Engineer: The target is a bacterial protein acetyllysine N-acetyltransferase, possibly a single domain of it: MTNKLDKIKSNIVKSAELISKSKKVVLMTGAGISVDSGIPTFQGTEGLWARFGKPKMNAFSEFIKNKDSWWDREINHQRSPYVMELRRAIEKAKPNDAHYAICDIQKLGKINHIITQNIDGLHIESGSKNVIEIHGNRNYLRCVDCENRYRFSSPIFEKPLPCSNCGGVIKYDSVMFGEPIPKLMLKNSKNAIKECDLLIIVGSSSTVRPAAGLSWIAKSDGAKLIEVNINDTKLSSECEIILRGSSTDILPKLYKEISSL

The starting binder is this nanobody: QVQLQESGGGLVQPGGSLRLSCAASGTDISKNYMGWYRQAPGKERELVASISKKGFILYAESVEGRFTISRDNVKNTLYLQMNSLKPEDTAMYYCRDHDSGSWGQGTQVTVSS

Predicted structure:
Amino acid sequence: MTNKLDKIKSNIVKSAELISKSKKVVLMTGAGISVDSGIPTFQGTEGLWARFGKPKMNAFSEFIKNKDSWWDREINHQRSPYVMELRRAIEKAKPNDAHYAICDIQKLGKINHIITQNIDGLHIESGSKNVIEIHGNRNYLRCVDCENRYRFSSPIFEKPLPCSNCGGVIKYDSVMFGEPIPKLMLKNSKNAIKECDLLIIVGSSSTVRPAAGLSWIAKSDGAKLIEVNINDTKLSSECEIILRGSSTDILPKLYKEISSL
Amino acid sequence: QVQLQESGGGLVQPGGSLRLSCAASGTDISKNYMGWYRQAPGKERELVASISKKGFILYAESVEGRFTISRDNVKNTLYLQMNSLKPEDTAMYYCRDHDSGSWGQGTQVTVSS
């Protein structure tokens, strides 16, 4: 209790001090921040990929090749068990204490941007601003050709018409395996990272591109890194401070420490 | 013989509200894919909101949370409720019946301080 808890407390104090003196702070979040909202992770021994198998890396090209049949299967509820499990979990999910703590830290003016790999919309739902959903959002459709986004209410029960702007192909906004990140989203992410002097990485394994690449860009440009994660990652050795614990335990304590300064 | 007549445009200050109406004749809007489009000067006509035959609704990202499409099947009228208007919403607004390919004549919305 004493030595491990004292180390965590000390690192929270150091993190609060570092955040408070930094000029441009960017937060990057992954699936781990949403675990306590009931959303399963993809990776790990208990993740969806271990339970149901990895999706094929050519999912996007197969969608483009066979878009009409893809939508027919979608509309007729011909989905894999893991898609059904993930969809139900996201629909039930509410922001947790980690999402609210991030929003509160941002309200203090201490977070400039949030870049999230998550499609669950929970940062926005918790009230956070300047959120970049680099893998898209479950509540939108997107044109592959012009990148226009269209908000919809779930579920989709009719094939979308071609894009009303350009006649192009409509898909869910969520980035598929084998799909490049939309150009504007990638540009906004790179601009958010540019000249960042502190990057805080929460609940990310740091293995999924391009988000993993953004962390290395920030580090190579001289940013200090803070990691909040229950596990070691490939990035842990590069971090100035490691906060080993769940996001819902650590982030509220970090907010309280920052607000006392 | 499909006719679409828009109304409800006008001049409004930023943050204000307007409700556009599209009265339809020669077609039954309850059975058709209907949409609101807008065209700002020098720009291409763009979708604002649509409602499908079965009631599936889409919004352009730029108007999300501010605009609401609806229809009154008894009056055969399509609506666009526009709240929290911004100067960039200034455009000619058109009603479209996608099934017939018909357009209305448009109603001007101007948002200026």
């Amino acid at each position: 209790m004493t030595n491990k808890l004292d180390k965590i407390k000390s690192n929270i104090v150091k993190s609060a001090e570092l955040i408070s003196k930094s000029k441009k702070v960017v937060l990057m979040t992954g699936a781990g921040i949403s675990v306590d909202s009931g959303i399963p992770t993809f990776q790990g021994t208990e993740g969806l990929w271990a339970r149901f198998g990895k999706p094929k890396m050519n999912a996007f090209s197969e969608f483009i090749k066979n878009k009409d049949s893809w939508w027919d299967r979608e509309i007729n509820h011909q989905r894999s068990p893991y898609v059904m499990e993930l969809r139900r979990a996201i629909e039930k999910a509410k922001p947790n204490d980690a999402h609210y703590a991030i929003c509160d830290i941002q309200k203090l003016g201490k977070i400039n941007h949030i870049i999230t790999q998550n499609i669950d919309g929970l940062h926005i739902e918790s009230g956070s601003k300047n959120v970049i959903e680099i893998h898209g959002n479950r509540n939108y459709l997107r044109c592959v050709d012009c990148e226009n986004r269209y908000r919809f209410s779930s579920p989709i029960f009719e094939k979308p018409l071609p894009c009303s702007n350009c006649g192009g192909v409509i898909k869910y906004d969520s980035v598929m395996f084998g799909e490049p990140i939309p150009k504007l989203m990638l540009k906004n992410s790179k601009n958010a990272i540019k000249e960042c002097d502190l990057l805080i990485i929460v609940g990310s394994s740091s293995t999924v591109r391009p988000a993993a690449g953004l962390s290395w860009i920030a580090k190579s440009d001289g940013a200090k890194l803070i990691e909040v994660n229950i596990n070691d990652t490939k990035l842990s050795s590069e971090c100035e401070i490691i906060l080993r614990g769940s996001s819902t335990d650590i982030l509220p304590k970090l907010y309280k420490e920052i607000s006392s300064l | 013989q499909v006719q679409l007549q828009e109304s409800g445009g006008g001049l409004v200050q930023p943050g204000g509200s307007l409700r556009l109406s599209c009265a339809a004749s020669g077609t039954d809007i309850s059975k058709n894919y209907m949409g609101w489009y807008r065209q700002a000067p020098g720009k291409e006509r763009e979708l604002v909101a649509s409602i499908s035959k079965k009631g599936f609704i889409l919004y352009a990202e730029s108007v999300e949370g501010r605009f609401t499409i609806s229809r009154d099947n008894v009056k055969n009228t399509l609506y666009l409720q526009m709240n929290s208007l911004k100067p960039e919403d200034t455009a000619m607004y058109y009603c479209r019946d996608h099934d017939s390919g018909s357009w209305g004549q448009g109603t001007q919305v101007t948002v200026s301080s």

Where do they meet?

Analyst: On a patch of target strands and loops. The binder's CDR2 lies against target Leu141, Arg151, Phe152 and the loop from Ile156 to Glu158. Framework residues Glu61 and Glu64 form salt bridges with target Arg149 and Arg151, and Tyr33 of CDR1 touches target Leu161. Numbering is sequential along each chain. All structures and outcomes here are computed rather than measured, so real binding may differ.

Engineer: Call the best design so far the template. Is K54Y predicted to be favourable or unfavourable for binding?

Analyst: Strongly unfavourable. Lys54 in CDR2 rests against target Phe157 and Glu158, while the tyrosine mutant cannot be placed reliably. A flexible, positive side chain may suit that acidic neighbour better than a rigid ring.

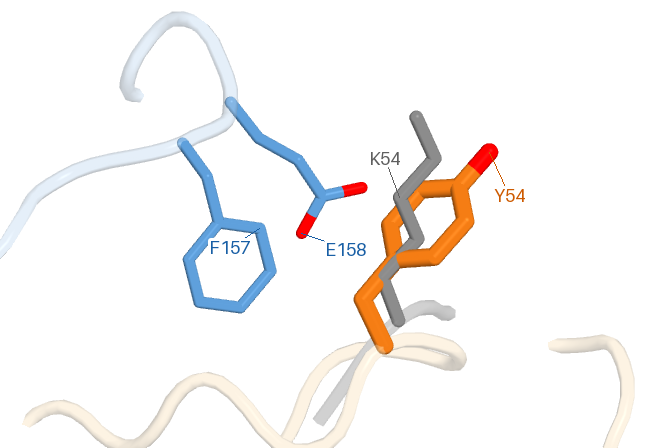
K54Y overlaid on the template's pose, with the old side chain gray, the new one orange, and target Phe157 and Glu158 blue. Throughout, dashed lines are the polar contacts of just the one model drawn; the text follows the consensus of the predictions, so the two can differ.

Engineer: Is F56L expected to bind better, worse or the same?

Analyst: Better, and it becomes the template. Phe56 in CDR2 touches target Phe152, Ile156 and Phe157; leucine trades Phe152 for Glu158. The smaller hydrophobic side chain may fit the loop more comfortably.

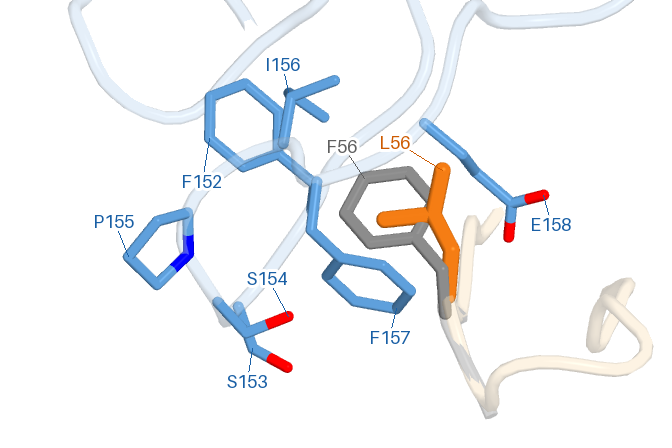
F56L beside the target stretch from Phe152 to Glu158.

Engineer: True or false: Y59D weakens predicted binding.

Analyst: False; it improves, and the mutation is kept. Either residue at this CDR2 position makes a backbone-to-backbone hydrogen bond with target Arg151, but aspartate also lies against the arginine, perhaps drawn by its charge. Binder Glu61 regains a backbone bond to target Arg149, while binder Glu64 loses its packing and salt bridge with Arg151.

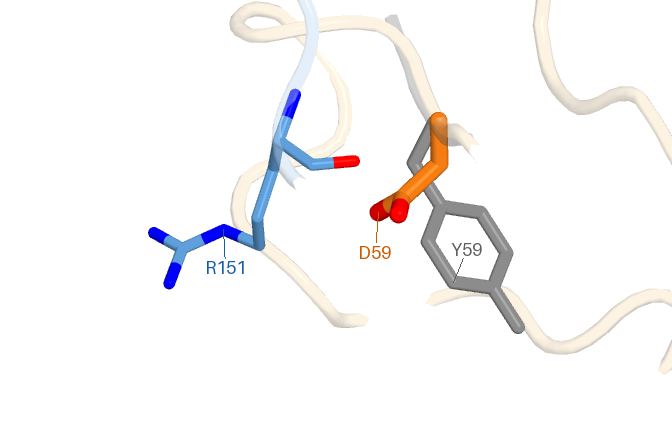
Y59D next to target Arg151.

Engineer: Does the prediction favour L56W?

Analyst: No, it is unfavourable, so Leu56 stays. Tryptophan gives up target Glu158 but reaches Leu141, Phe152 and Pro160 and hydrogen-bonds to the Ser153 backbone. Binder Ile57 and Leu58 gain contacts too. These gains don't explain the decline, though both aromatic residues fare worse here than leucine.

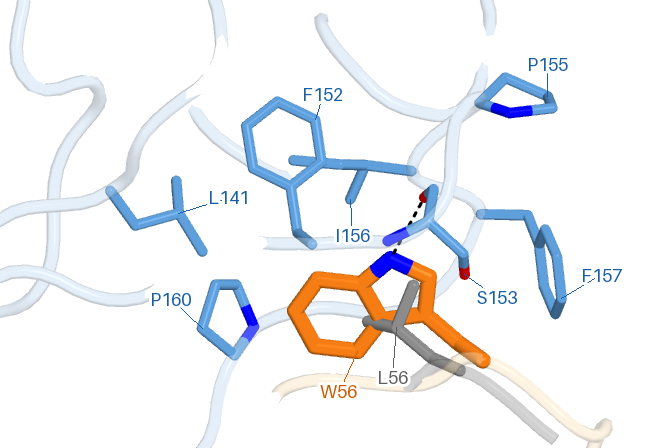
L56W among target Leu141, Phe152, Ser153, Ile156, Phe157 and Pro160.

Engineer: How does the H98F mutant compare with the template?

Analyst: Its computed binding is worse, and it is dropped. Neither histidine nor phenylalanine at this CDR3 position touches the target consistently, so the contacts offer no explanation.

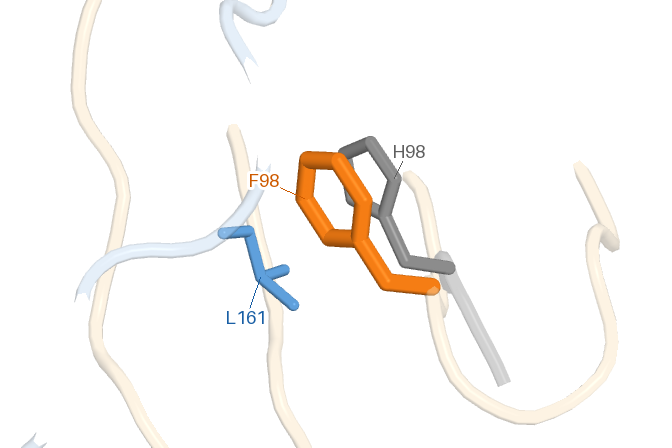
H98F shown with target Leu161.

Engineer: True or false: L58R is expected to bind less well.

Analyst: True, far less well, so Leu58 remains. This CDR2 leucine sits on target Leu141 and Phe152, and with arginine no dependable binding mode emerges. A longer, charged side chain probably fits that hydrophobic strand surface poorly.

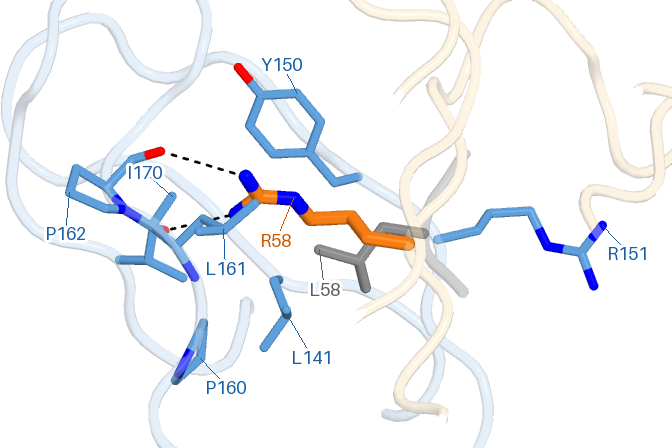
L58R with target residues including Leu141, Tyr150, Arg151 and Leu161.

Engineer: Is S52R/L58F favourable or unfavourable?

Analyst: Very unfavourable in the prediction, and neither mutation is kept. In the template's CDR2, Ser52 hydrogen-bonds to target Glu158 and Leu58 meets target Leu141 and Phe152. The mutant's placement is uncertain. Both side chains grow, so crowding is plausible, but the blame cannot be divided.

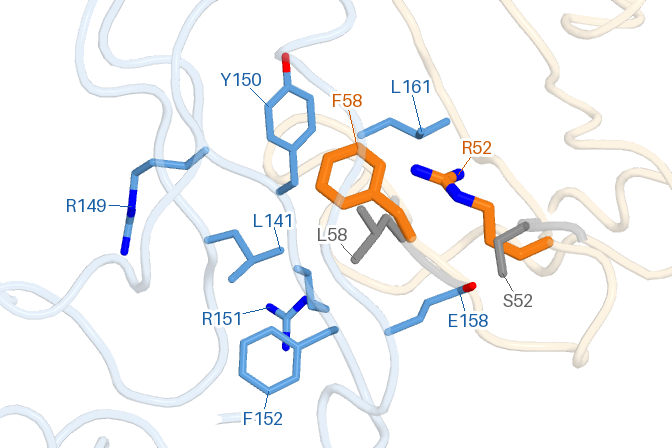
S52R/L58F overlaid on the template's pose, near target Leu141, Phe152 and Glu158.

Engineer: Is L58W better, worse or the same?

Analyst: Far worse in modelled binding, so the template stands. Leucine's fit against target Leu141 and Phe152 gives way to no convincing complex. Tryptophan is hydrophobic too, which suggests that size and shape matter here as well.

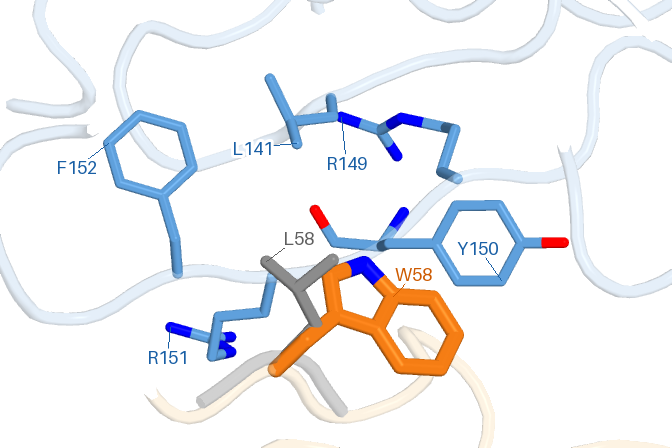
L58W overlaid on the template's pose, with target Leu141 and Arg149 through Phe152.

Engineer: True or false: K54R reduces predicted binding.

Analyst: False; it is about the same, and Lys54 stays. In this template lysine touches target Glu158, and arginine adds Phe157 without clear benefit. Set beside the tyrosine result, this suggests a preference for a long, positive side chain.

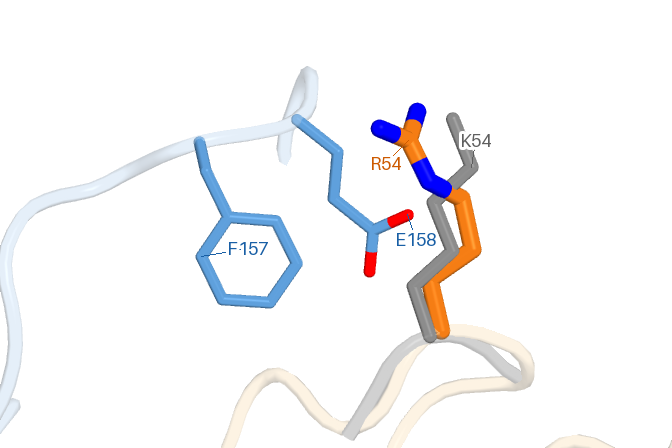
K54R beside target Phe157 and Glu158.

Engineer: Does S52G help or hurt predicted binding?

Analyst: It helps, giving a new template. Serine's hydrogen bond to target Glu158 disappears, and glycine only grazes that residue. However, the backbones of binder Lys53 and Lys54 now bond to Glu158, and framework Tyr37 meets target Ser164. Removing the side chain may let the glutamate approach the CDR2 backbone.

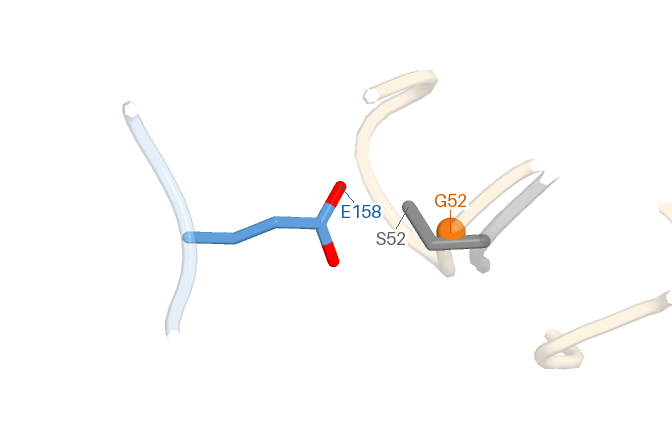
S52G next to target Glu158.

Engineer: On this template, is H98F better, worse or the same?

Analyst: About the same in computed binding, so His98 stays. Histidine now touches target Leu161, as does phenylalanine, and either ring seems adequate. The same mutation can fare differently as the surrounding interface changes.

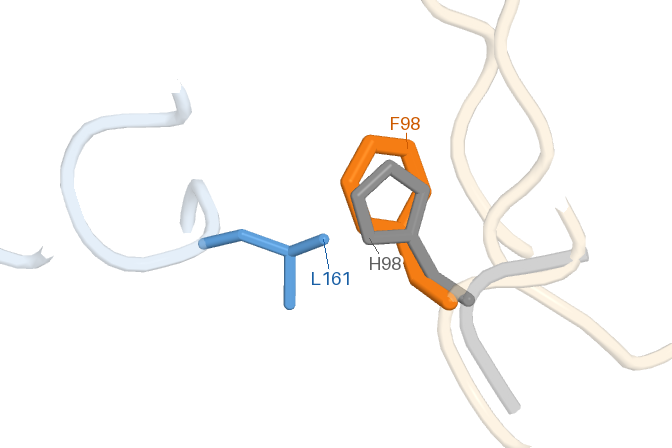
H98F beside target Leu161.

Engineer: True or false: K53P/D59Y is predicted to bind less well.

Analyst: False; it does better, and both CDR2 mutations carry forward. Pro53 nestles against target Glu158, replacing the backbone hydrogen bond of Lys53. The restored Tyr59 keeps the backbone bond to target Arg151 but lacks the packing and salt bridge that Asp59 has in the template.

Binder Tyr33, Leu56 and Leu58 gain contact with target Glu158, Pro160 and Tyr150, respectively. Binder Lys54 and Leu56 leave target Phe157, and Glu61 loses its backbone bond to target Arg149. Proline may stiffen the loop in a useful shape, but neither mutation can be credited alone.

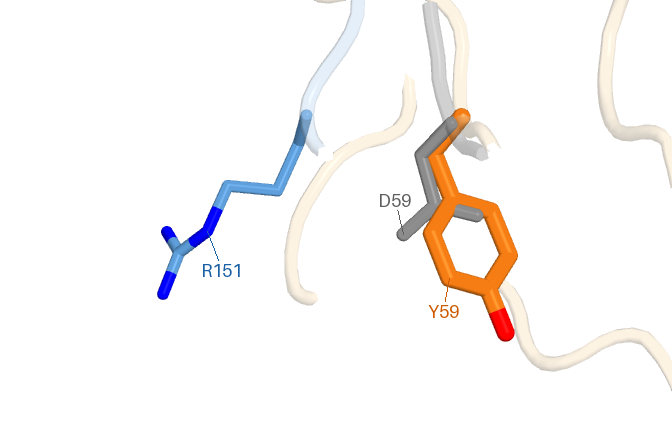
D59Y next to target Arg151.

Engineer: Is S30G/H98F favourable or unfavourable?

Analyst: Neither; the prediction looks neutral, and the template is unchanged. Position 30 in CDR1 has no lasting target contact as serine or glycine, and either ring at binder position 98 meets target Leu161.

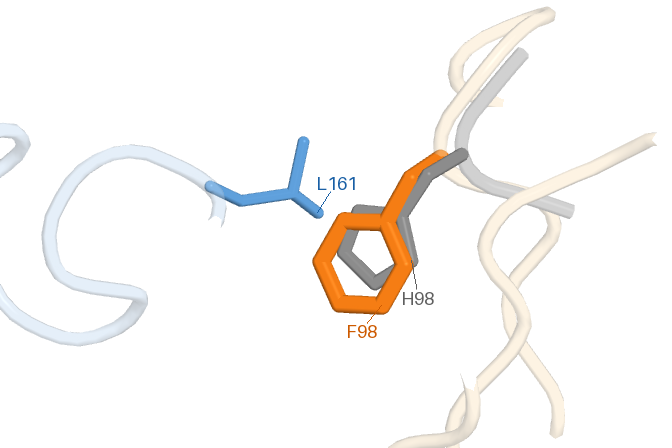
H98F with target Leu161.

Engineer: Is the Y33Q mutant expected to bind better, worse or the same?

Analyst: Far worse, so Tyr33 stays. This CDR1 tyrosine lies against target Glu158 and Leu161 and hydrogen-bonds to the Lys159 backbone. Glutamine retains only Leu161. Binder Pro53 also loses Glu158, although Lys54 regains target Phe157. Glutamine can form hydrogen bonds, but apparently lacks the reach and broad face needed here.

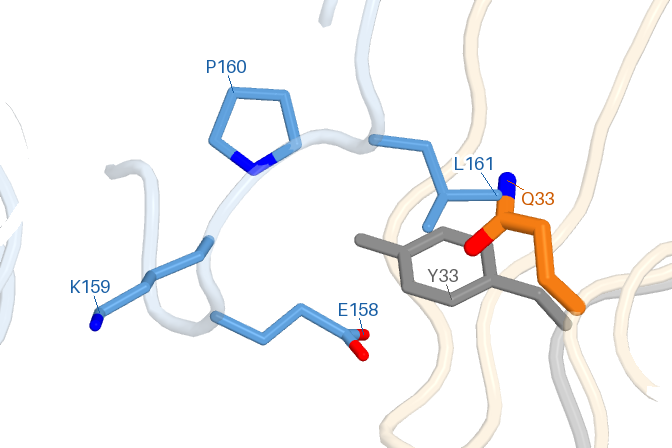
Y33Q along target Glu158, Lys159, Pro160 and Leu161.

Engineer: True or false: G52P weakens modelled binding.

Analyst: True, severely, and Gly52 stays. Glycine just brushes target Glu158, whereas the proline mutant has no trustworthy placement. Proline adds bulk and restricts the backbone, either of which could disturb how CDR2 receives the glutamate.

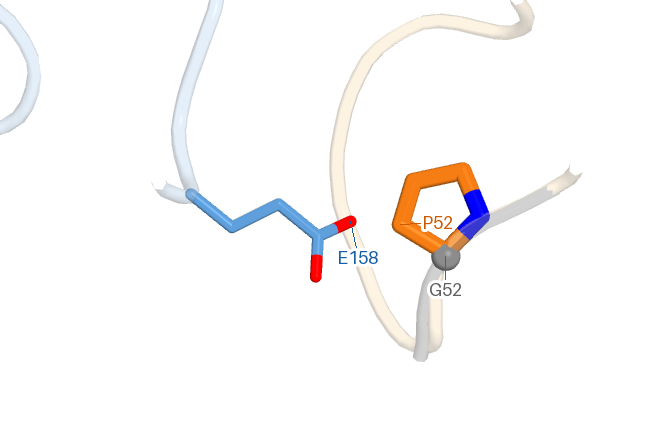
G52P overlaid on the template's pose, beside target Glu158.

Engineer: Is P53N predicted to be favourable or unfavourable?

Analyst: Unfavourable, so Pro53 stays. Asparagine swaps proline's packing against target Glu158 for a backbone hydrogen bond. Binder Tyr33 loses target Glu158 and its bond to Lys159, and Leu56 loses target Pro160, while Lys54 and Leu56 return to target Phe157. This reverses several changes seen with K53P/D59Y, suggesting that proline helps position its neighbours.

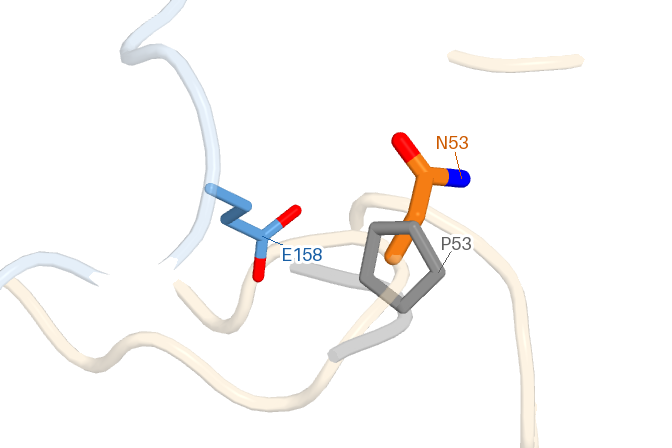
P53N next to target Glu158.

Engineer: Which design is best overall?

Analyst: The one carrying S52G/K53P/F56L, with position 59 back to tyrosine. It is predicted to bind far better than the start, with a confidently modelled interface: QVQLQESGGGLVQPGGSLRLSCAASGTDISKNYMGWYRQAPGKERELVASIGPKGLILYAESVEGRFTISRDNVKNTLYLQMNSLKPEDTAMYYCRDHDSGSWGQGTQVTVSS

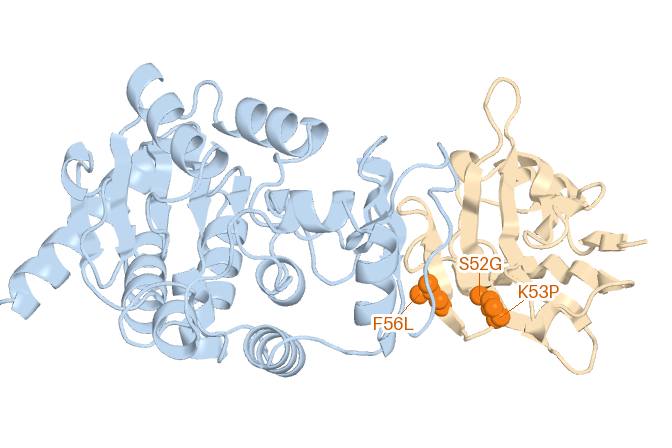
The whole final complex, with the target pale blue, the binder pale orange, and side chains that differ from the start as orange spheres.

Engineer: What does this target want from a binder?

Analyst: The predictions favour a CDR2 shaped around target Glu158, with glycine at 52, proline at 53, and the backbones of Lys54, Gly55 and Leu56 hydrogen-bonding to the glutamate. They accept lysine or arginine at 54, prefer moderately sized leucines at 56 and 58, and favour Tyr33 spanning the target loop.

Binder Ile57 and Tyr59 pair their backbones with target Ser153 and Arg151, and aspartate is also workable at 59. In the framework, Glu61 and Glu64 complement the target arginines, while Tyr37 and Leu47 add packing, though no mutation tests these directly.

The predictions argue against aromatic rings at 54 and 56, arginine or tryptophan at 58, proline at 52 and glutamine at 33. On this surface they tend to reward a well-fitted backbone over larger side chains.